The target is a DUF924 domain-containing protein from Colwelliaceae.

Target sequence: MSANIEKVIEFWFGEIKDQLSAAEKQQLWYQSTPQQDEQIRQQFEHLYEQACQGALDAWQRTAKGCMALIILLDQMPRNMYRGSKQAFMSDHVALKVCLHGLEQGFDRELQLVERCFFYHPLEHSEELKHQELCVVEFERLHQVYQGQAQQMFIRNGLDFAMKHRDIIAEFGRFPHRNKVLQRDSSAAELEYLKHGPSFGQ

Starting binder sequence: DKKEDLLYKGMWYTVQYAAFKGKSSEEALKEGEKFFKEWKEKNPSVEELEKKLEEIKKAFEKALKEKGRTFRI

Computed backbone of the complex, before any changes:
Amino acid sequence: MSANIEKVIEFWFGEIKDQLSAAEKQQLWYQSTPQQDEQIRQQFEHLYEQACQGALDAWQRTAKGCMALIILLDQMPRNMYRGSKQAFMSDHVALKVCLHGLEQGFDRELQLVERCFFYHPLEHSEELKHQELCVVEFERLHQVYQGQAQQMFIRNGLDFAMKHRDIIAEFGRFPHRNKVLQRDSSAAELEYLKHGPSFGQ
Amino acid sequence: DKKEDLLYKGMWYTVQYAAFKGKSSEEALKEGEKFFKEWKEKNPSVEELEKKLEEIKKAFEKALKEKGRTFRI
Repeated sequence: MSANIEKVIEFWFGEIKDQLSAAEKQQLWYQSTPQQDEQIRQQFEHLYEQACQGALDAWQRTAKGCMALIILLDQMPRNMYRGSKQAFMSDHVALKVCLHGLEQGFDRELQLVERCFFYHPLEHSEELKHQELCVVEFERLHQVYQGQAQQMFIRNGLDFAMKHRDIIAEFGRFPHRNKVLQRDSSAAELEYLKHGPSFGQ
Repeated sequence: DKKEDLLYKGMWYTVQYAAFKGKSSEEALKEGEKFFKEWKEKNPSVEELEKKLEEIKKAFEKALKEKGRTFRI
């Protein structure tokens, strides 16, 4: 396994115990500071650029390689390019990696916390079929993992997956991205934006 | 089961808030487990649970805003 694959996975997940990462990693994921965002840029932006250029395509041969690519292409841009359209520009590449990994069964080789992030490119897609697949995959996790902390984590992920699916089912796109993507909002989207979630973007 | 889903959501917010305050992983999880156990034993109505969860969520969101942060996925 490439040392750079291990570096990405260790940074994002840390030590995994009972299928879950420590609370400090959850703070990184959900409540990152500007210092943490800058750390991600300094350590990983060069790998992110290589991934976008196709130079890391061979990583797709393994479950861990796909997981690392998904973190680089789906997650880290949201830290490195917060508030910019660049945060979303590689989502389509991450989605292709996710779909390839699903075809190979690579998600099933990973621990629970990794699997939840494996499916995030589906959750970030503006296509309803990907949204529906994300919900199905979280429903499968809900049936398999029985620990109390595991259930807590999965049920929260499923709730967010269903919220994202419902937005795409209603609007066909994420209205909270319209300003950054220079898309005109409809009247219905403007009403939604008064109270709807932005998911930190 | 709606009550069970709400109990787990309360547990999750409790863990997130403990993590925000700098608690260790073990301490944060123990706080969440305590929330789940205590509120399950109370056998509250759905409405009582929903009210408690809104209270926890508002407190957490206020604390994040005071630090200039938003909760994300």

All structures and binding effects described here are computed predictions, not laboratory measurements.

## Isoleucine in the tail

What does F to I at position 71, in the binder's tail loop, do? Predicted binding hardly changes, so the substitution is not kept. F71 rests against target Y30 and Q31, whereas I71 only grazes Y30, F199 and G200. The ring appears dispensable.

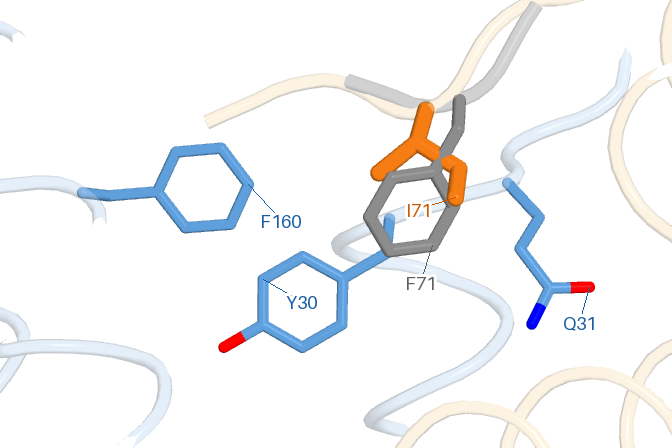
F to I at position 71 near target Y30, Q31 and F160, with the old side chain gray, the new one orange and target residues blue. Only one of the repeated predictions is pictured each time, with dashes for its possible hydrogen bonds; some don't hold up in repeat predictions, and the text doesn't count them.

## Small changes in helix 1

How about D to E at position 5 with A to S at position 19? The candidate ties with the parent sequence in silico and is set aside. Binder D5's salt bridge to target R155 and A19's packing against target A23 both fade to glancing contacts, at little apparent cost.

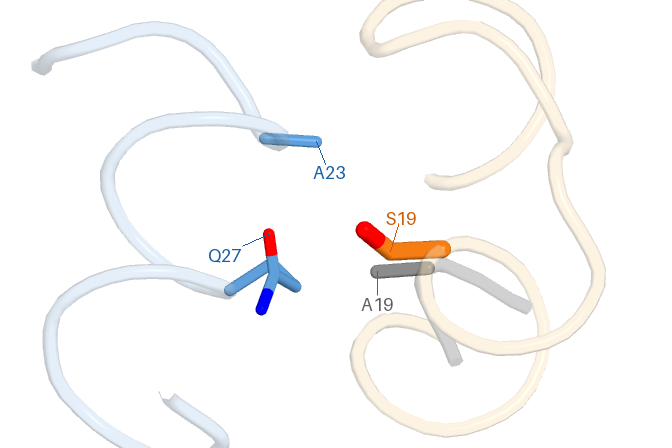
A to S at position 19, beside target A23 and Q27.

## From acid to amide

What happens with E to Q at position 33, in helix 2? This candidate outperforms in silico and becomes the parent sequence. Binder E33 hardly meets target Q148, but Q33 hydrogen-bonds to it. An amide can donate as well as accept a hydrogen bond, which may make it the better partner.

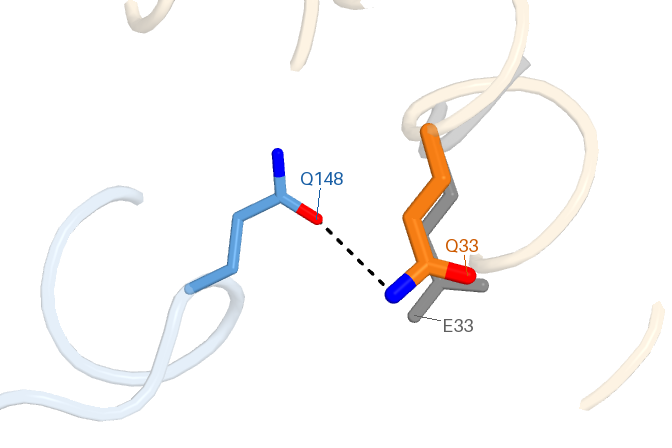
E to Q at position 33, beside target Q148.

## Lysine and glutamate

And L to K at position 29 with R to E at position 69? The pair is predicted to bind more weakly and is dropped. Binder L29 lies against target A149, while K29 finds no stable partner. In the tail, R69's packing against target T33 dwindles, and binder Q33 also loses its hydrogen bond. Either substitution could be responsible.

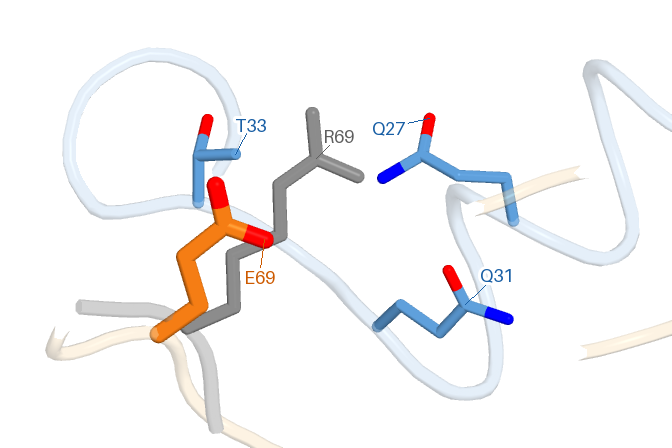
R to E at position 69, near target Q27, Q31 and T33.

## Aspartate at position 69

What does R to D at position 69 do alone? It brings a large predicted loss and is discarded. The short acid only brushes target Q31 and T33, where arginine leans firmly on T33. Lost reach, reversed charge or both could explain this.

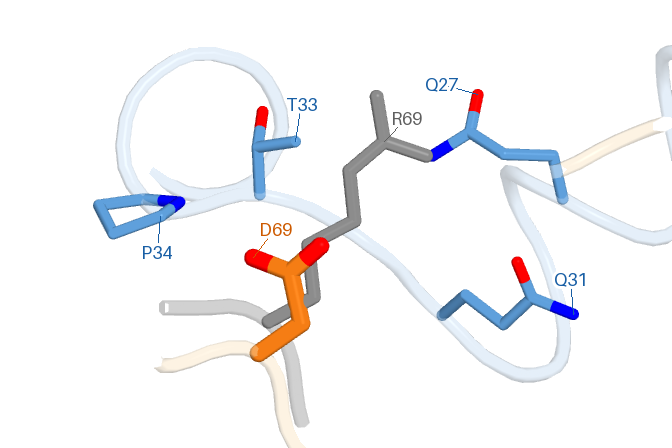
R to D at position 69, near target Q27, Q31, T33 and P34.

## Lysine at position 69

How does R to K at position 69 compare? Predicted binding holds level, and the parent sequence stays. Lysine keeps the contact with target T33 and also lies against Q31. Beside the acidic variants, this suggests a preference for a long, positive side chain.

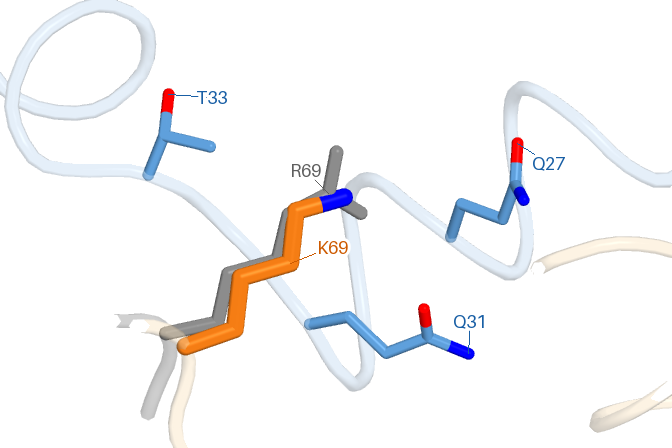
R to K at position 69, near target Q27, Q31 and T33.

## Exchanging hydrophobic residues

What about M to I at position 11 with F to L at position 20, both in helix 1? The candidate underperforms badly in silico and is dropped. Binder I11 still meets target Q148 and M152, and position 20 remains marginal to target Q31. However, binder V15, L29 and Q33 lose their holds on target M152, A149 and Q148. Branched isoleucine may fit less well than flexible methionine, though its effect is not isolated.

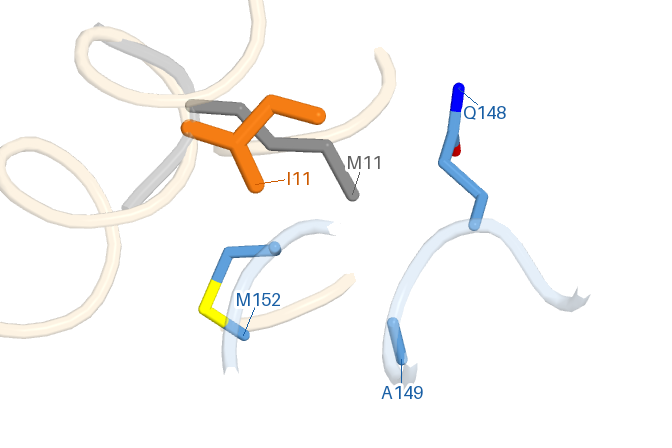
M to I at position 11, near target Q148, A149 and M152.

## Arginine in helix 1

What follows from Y to R at position 8? Modelled binding weakens, so tyrosine stays. Its ring spreads across target Q148, Q151, M152 and R155. Arginine adds a hydrogen bond to Q151 but gives up Q148, and binder E4 loses its salt bridge to R155. A positive charge beside R155 is probably unwelcome.

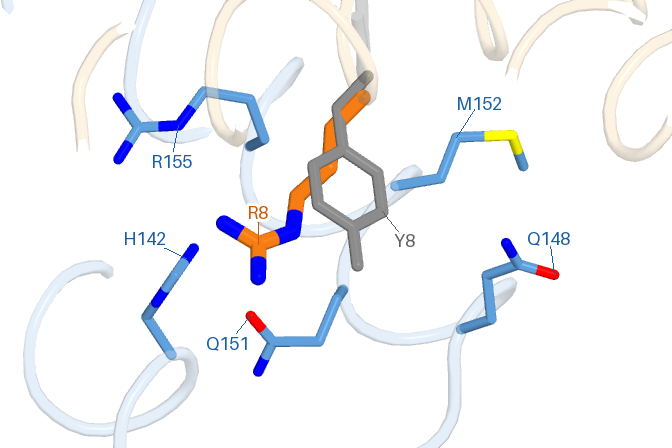
Y to R at position 8, among target H142, Q148, Q151, M152 and R155.

## Phenylalanine in helix 3

How does L to F at position 64 fare? The result is a predicted loss, and leucine is retained. Both side chains sit against target Q31, so the contacts offer no clear explanation.

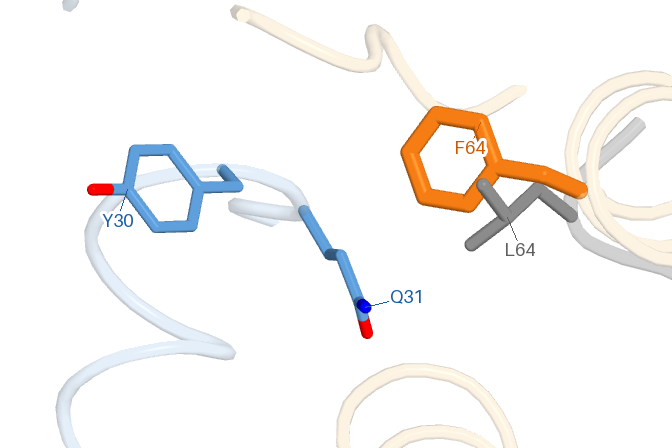
L to F at position 64, near target Y30 and Q31.

## Methionine in helix 3

And L to M at position 64? This candidate matches the parent sequence in silico without replacing it. Methionine preserves the contact with target Q31. The site may accommodate a flexible chain more readily than a bulky ring.

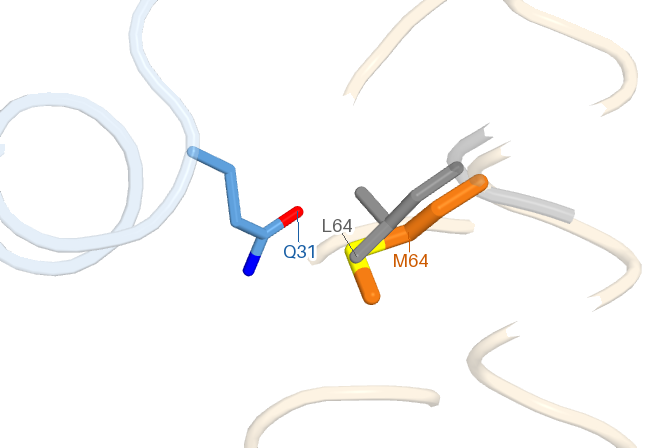
L to M at position 64, beside target Q31.

## A pair of amides

What comes of M to Q at position 11 with F to N at position 71? The candidate is predicted to bind far more weakly and is set aside. Binder Q11 hydrogen-bonds to target Q148, and N71 leaves target Y30 to bond with Q75, N79 and R82. But the binder shifts, breaking R72's backbone bond to target Y30 and the contacts made by binder L29 and Q33. The new bonds seemingly cannot compensate for the disturbed fit.

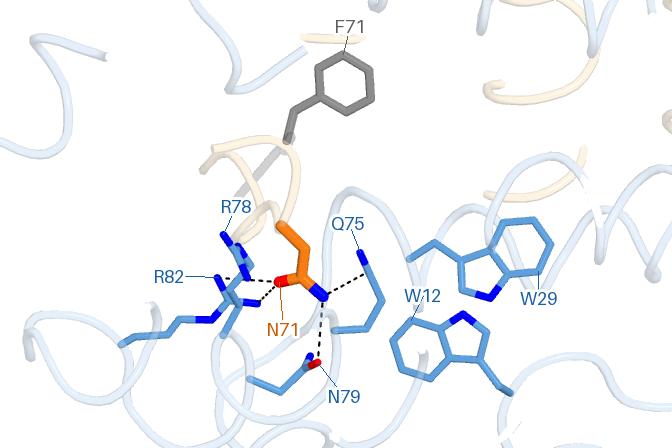
F to N at position 71 near target Q75, R78, N79 and R82, with the old binder laid onto the new pose.

## Glutamate and leucine

What if D to E at position 5 accompanies F to L at position 71? Predicted binding is essentially unchanged, and neither is kept. Binder E5 again misses the salt bridge to target R155, while L71 takes over the packing against target Y30. An aliphatic side chain seems sufficient there.

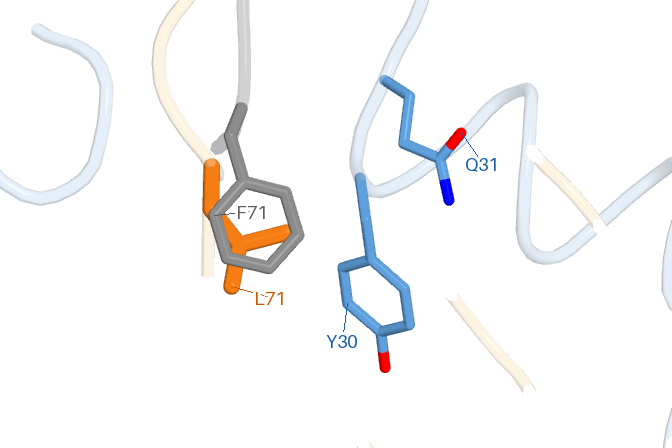
F to L at position 71, near target Y30 and Q31.

## Threonine and tryptophan

How about M to T at position 11 with L to W at position 29? A steep predicted loss rules the pair out. Binder T11 keeps target M152 but loses Q148. The binder's new tryptophan spreads from target A149 onto Q148 and M152, while Q33's hydrogen bond disappears, perhaps through crowding. Every candidate replacing M11 so far fares much worse in silico, though each carries another substitution.

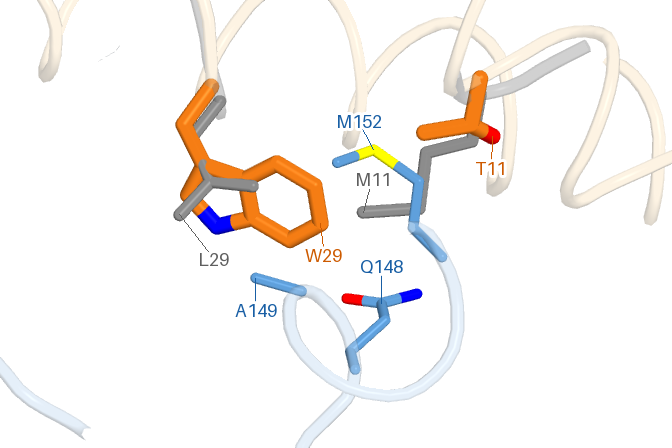
M to T at position 11 and L to W at position 29, near target Q148, A149 and M152.

## Tyrosine and histidine

What about Q to Y at position 16 with T to H at position 70? The candidate underperforms severely in silico and is discarded. In the parent sequence, Q16 hydrogen-bonds to target Q26, and T70 skims the target around Y30 and R82. The candidate's placement is too uncertain to read new contacts or assign blame.

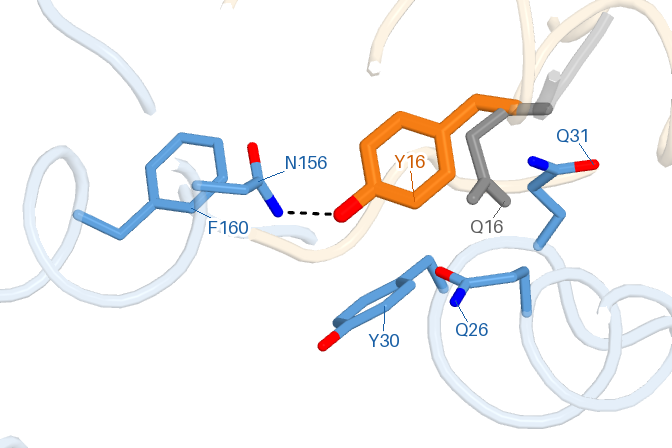
Q to Y at position 16, near target Q26, Y30, Q31, N156 and F160.

## Reworking the tail

What do T to E at position 70 and I to H at position 73 do together? They make no clear difference to predicted binding and are not adopted. Binder position 70 stays peripheral, and H73 keeps isoleucine's contact with target F160 while losing Y30. These tail positions appear fairly tolerant.

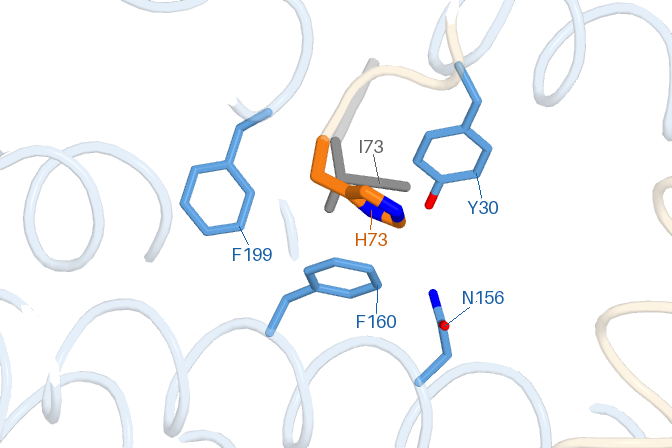
I to H at position 73, near target Y30, N156, F160 and F199.

## Isoleucines in helix 1

What happens with K to I at position 9 and A to I at position 19? The candidate is predicted to bind more tightly and becomes the parent sequence. Binder I9 trades a salt bridge to target D159 for packing against it, and removes a positive charge near target K163. Where A19 only brushes target A23, I19 reaches A23, Q26 and Q27. Added packing and reduced repulsion could each contribute.

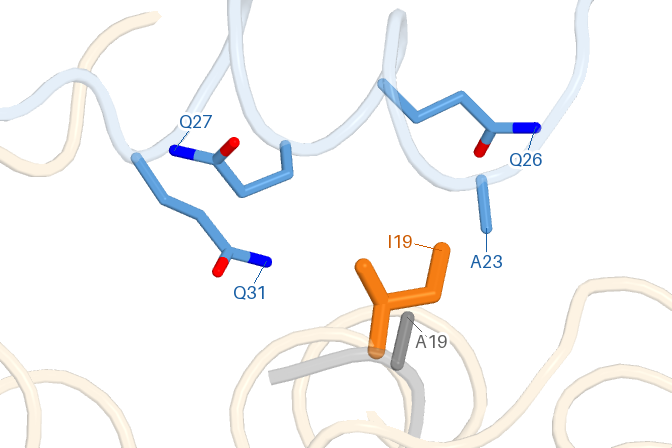
A to I at position 19, near target A23, Q26, Q27 and Q31.

## Leucine and tyrosine

How does Q to L at position 16 fare with F to Y at position 60? The pair yields a predicted loss and is not kept. Binder L16 touches target Q26 but cannot make glutamine's side-chain hydrogen bond. In helix 3, Y60 adds a bond to target Q31, yet binder I19 slips off target Q26 and L29 off A149. These lost contacts may outweigh the new ones.

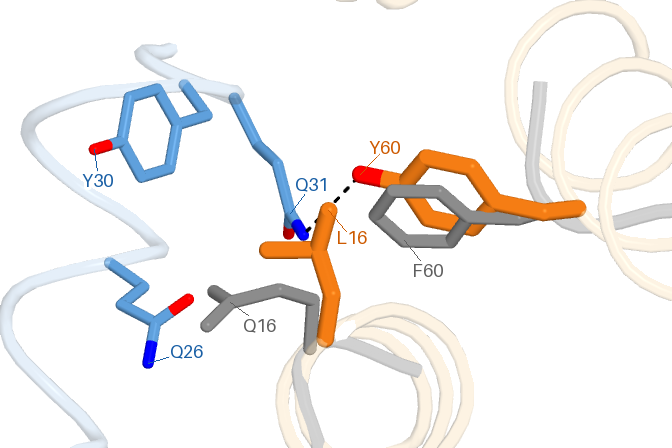
Q to L at position 16 and F to Y at position 60, near target Q26, Y30 and Q31.

## What this target wants

The best design carries K to I at position 9, A to I at position 19 and E to Q at position 33. It far outperforms the starting binder in silico, with a confidently predicted interface.

Final sequence: DKKEDLLYIGMWYTVQYAIFKGKSSEEALKEGQKFFKEWKEKNPSVEELEKKLEEIKKAFEKALKEKGRTFRI

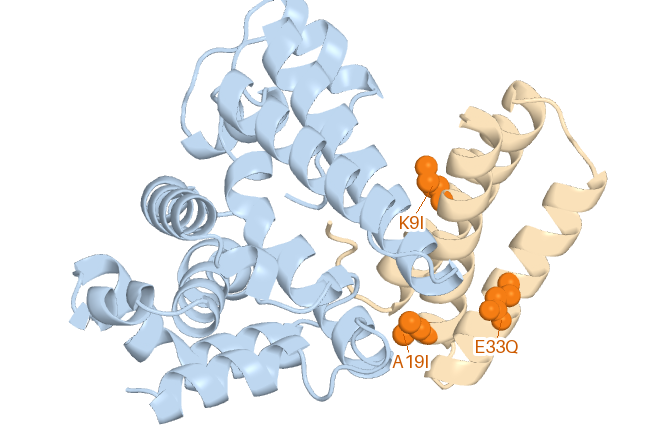
The final complex, with the target pale blue, the binder pale orange and side chains that differ from the start as orange spheres.

The predictions favor hydrophobic cover around target M152, supplied by binder Y8, M11, W12 and V15, with L29 against target A149. Amides suit binder positions 33 and 16, which bond to target Q148 and Q26. Isoleucines at binder positions 9 and 19 are favored as a pair.

Around target Y30, Q31 and T33, the predictions favor leucine or methionine at binder position 64, arginine or lysine at 69, and a hydrophobic residue at 71. Binder R72, never varied, ties the tail to target Y30, Q75 and N79.

They argue against arginine at binder position 8, phenylalanine at 64 and an acid at 69, and, less conclusively, against replacing M11, Q16 or L29. Extra hydrogen bonds bring no predicted gain in the candidates where they come at the expense of existing packing.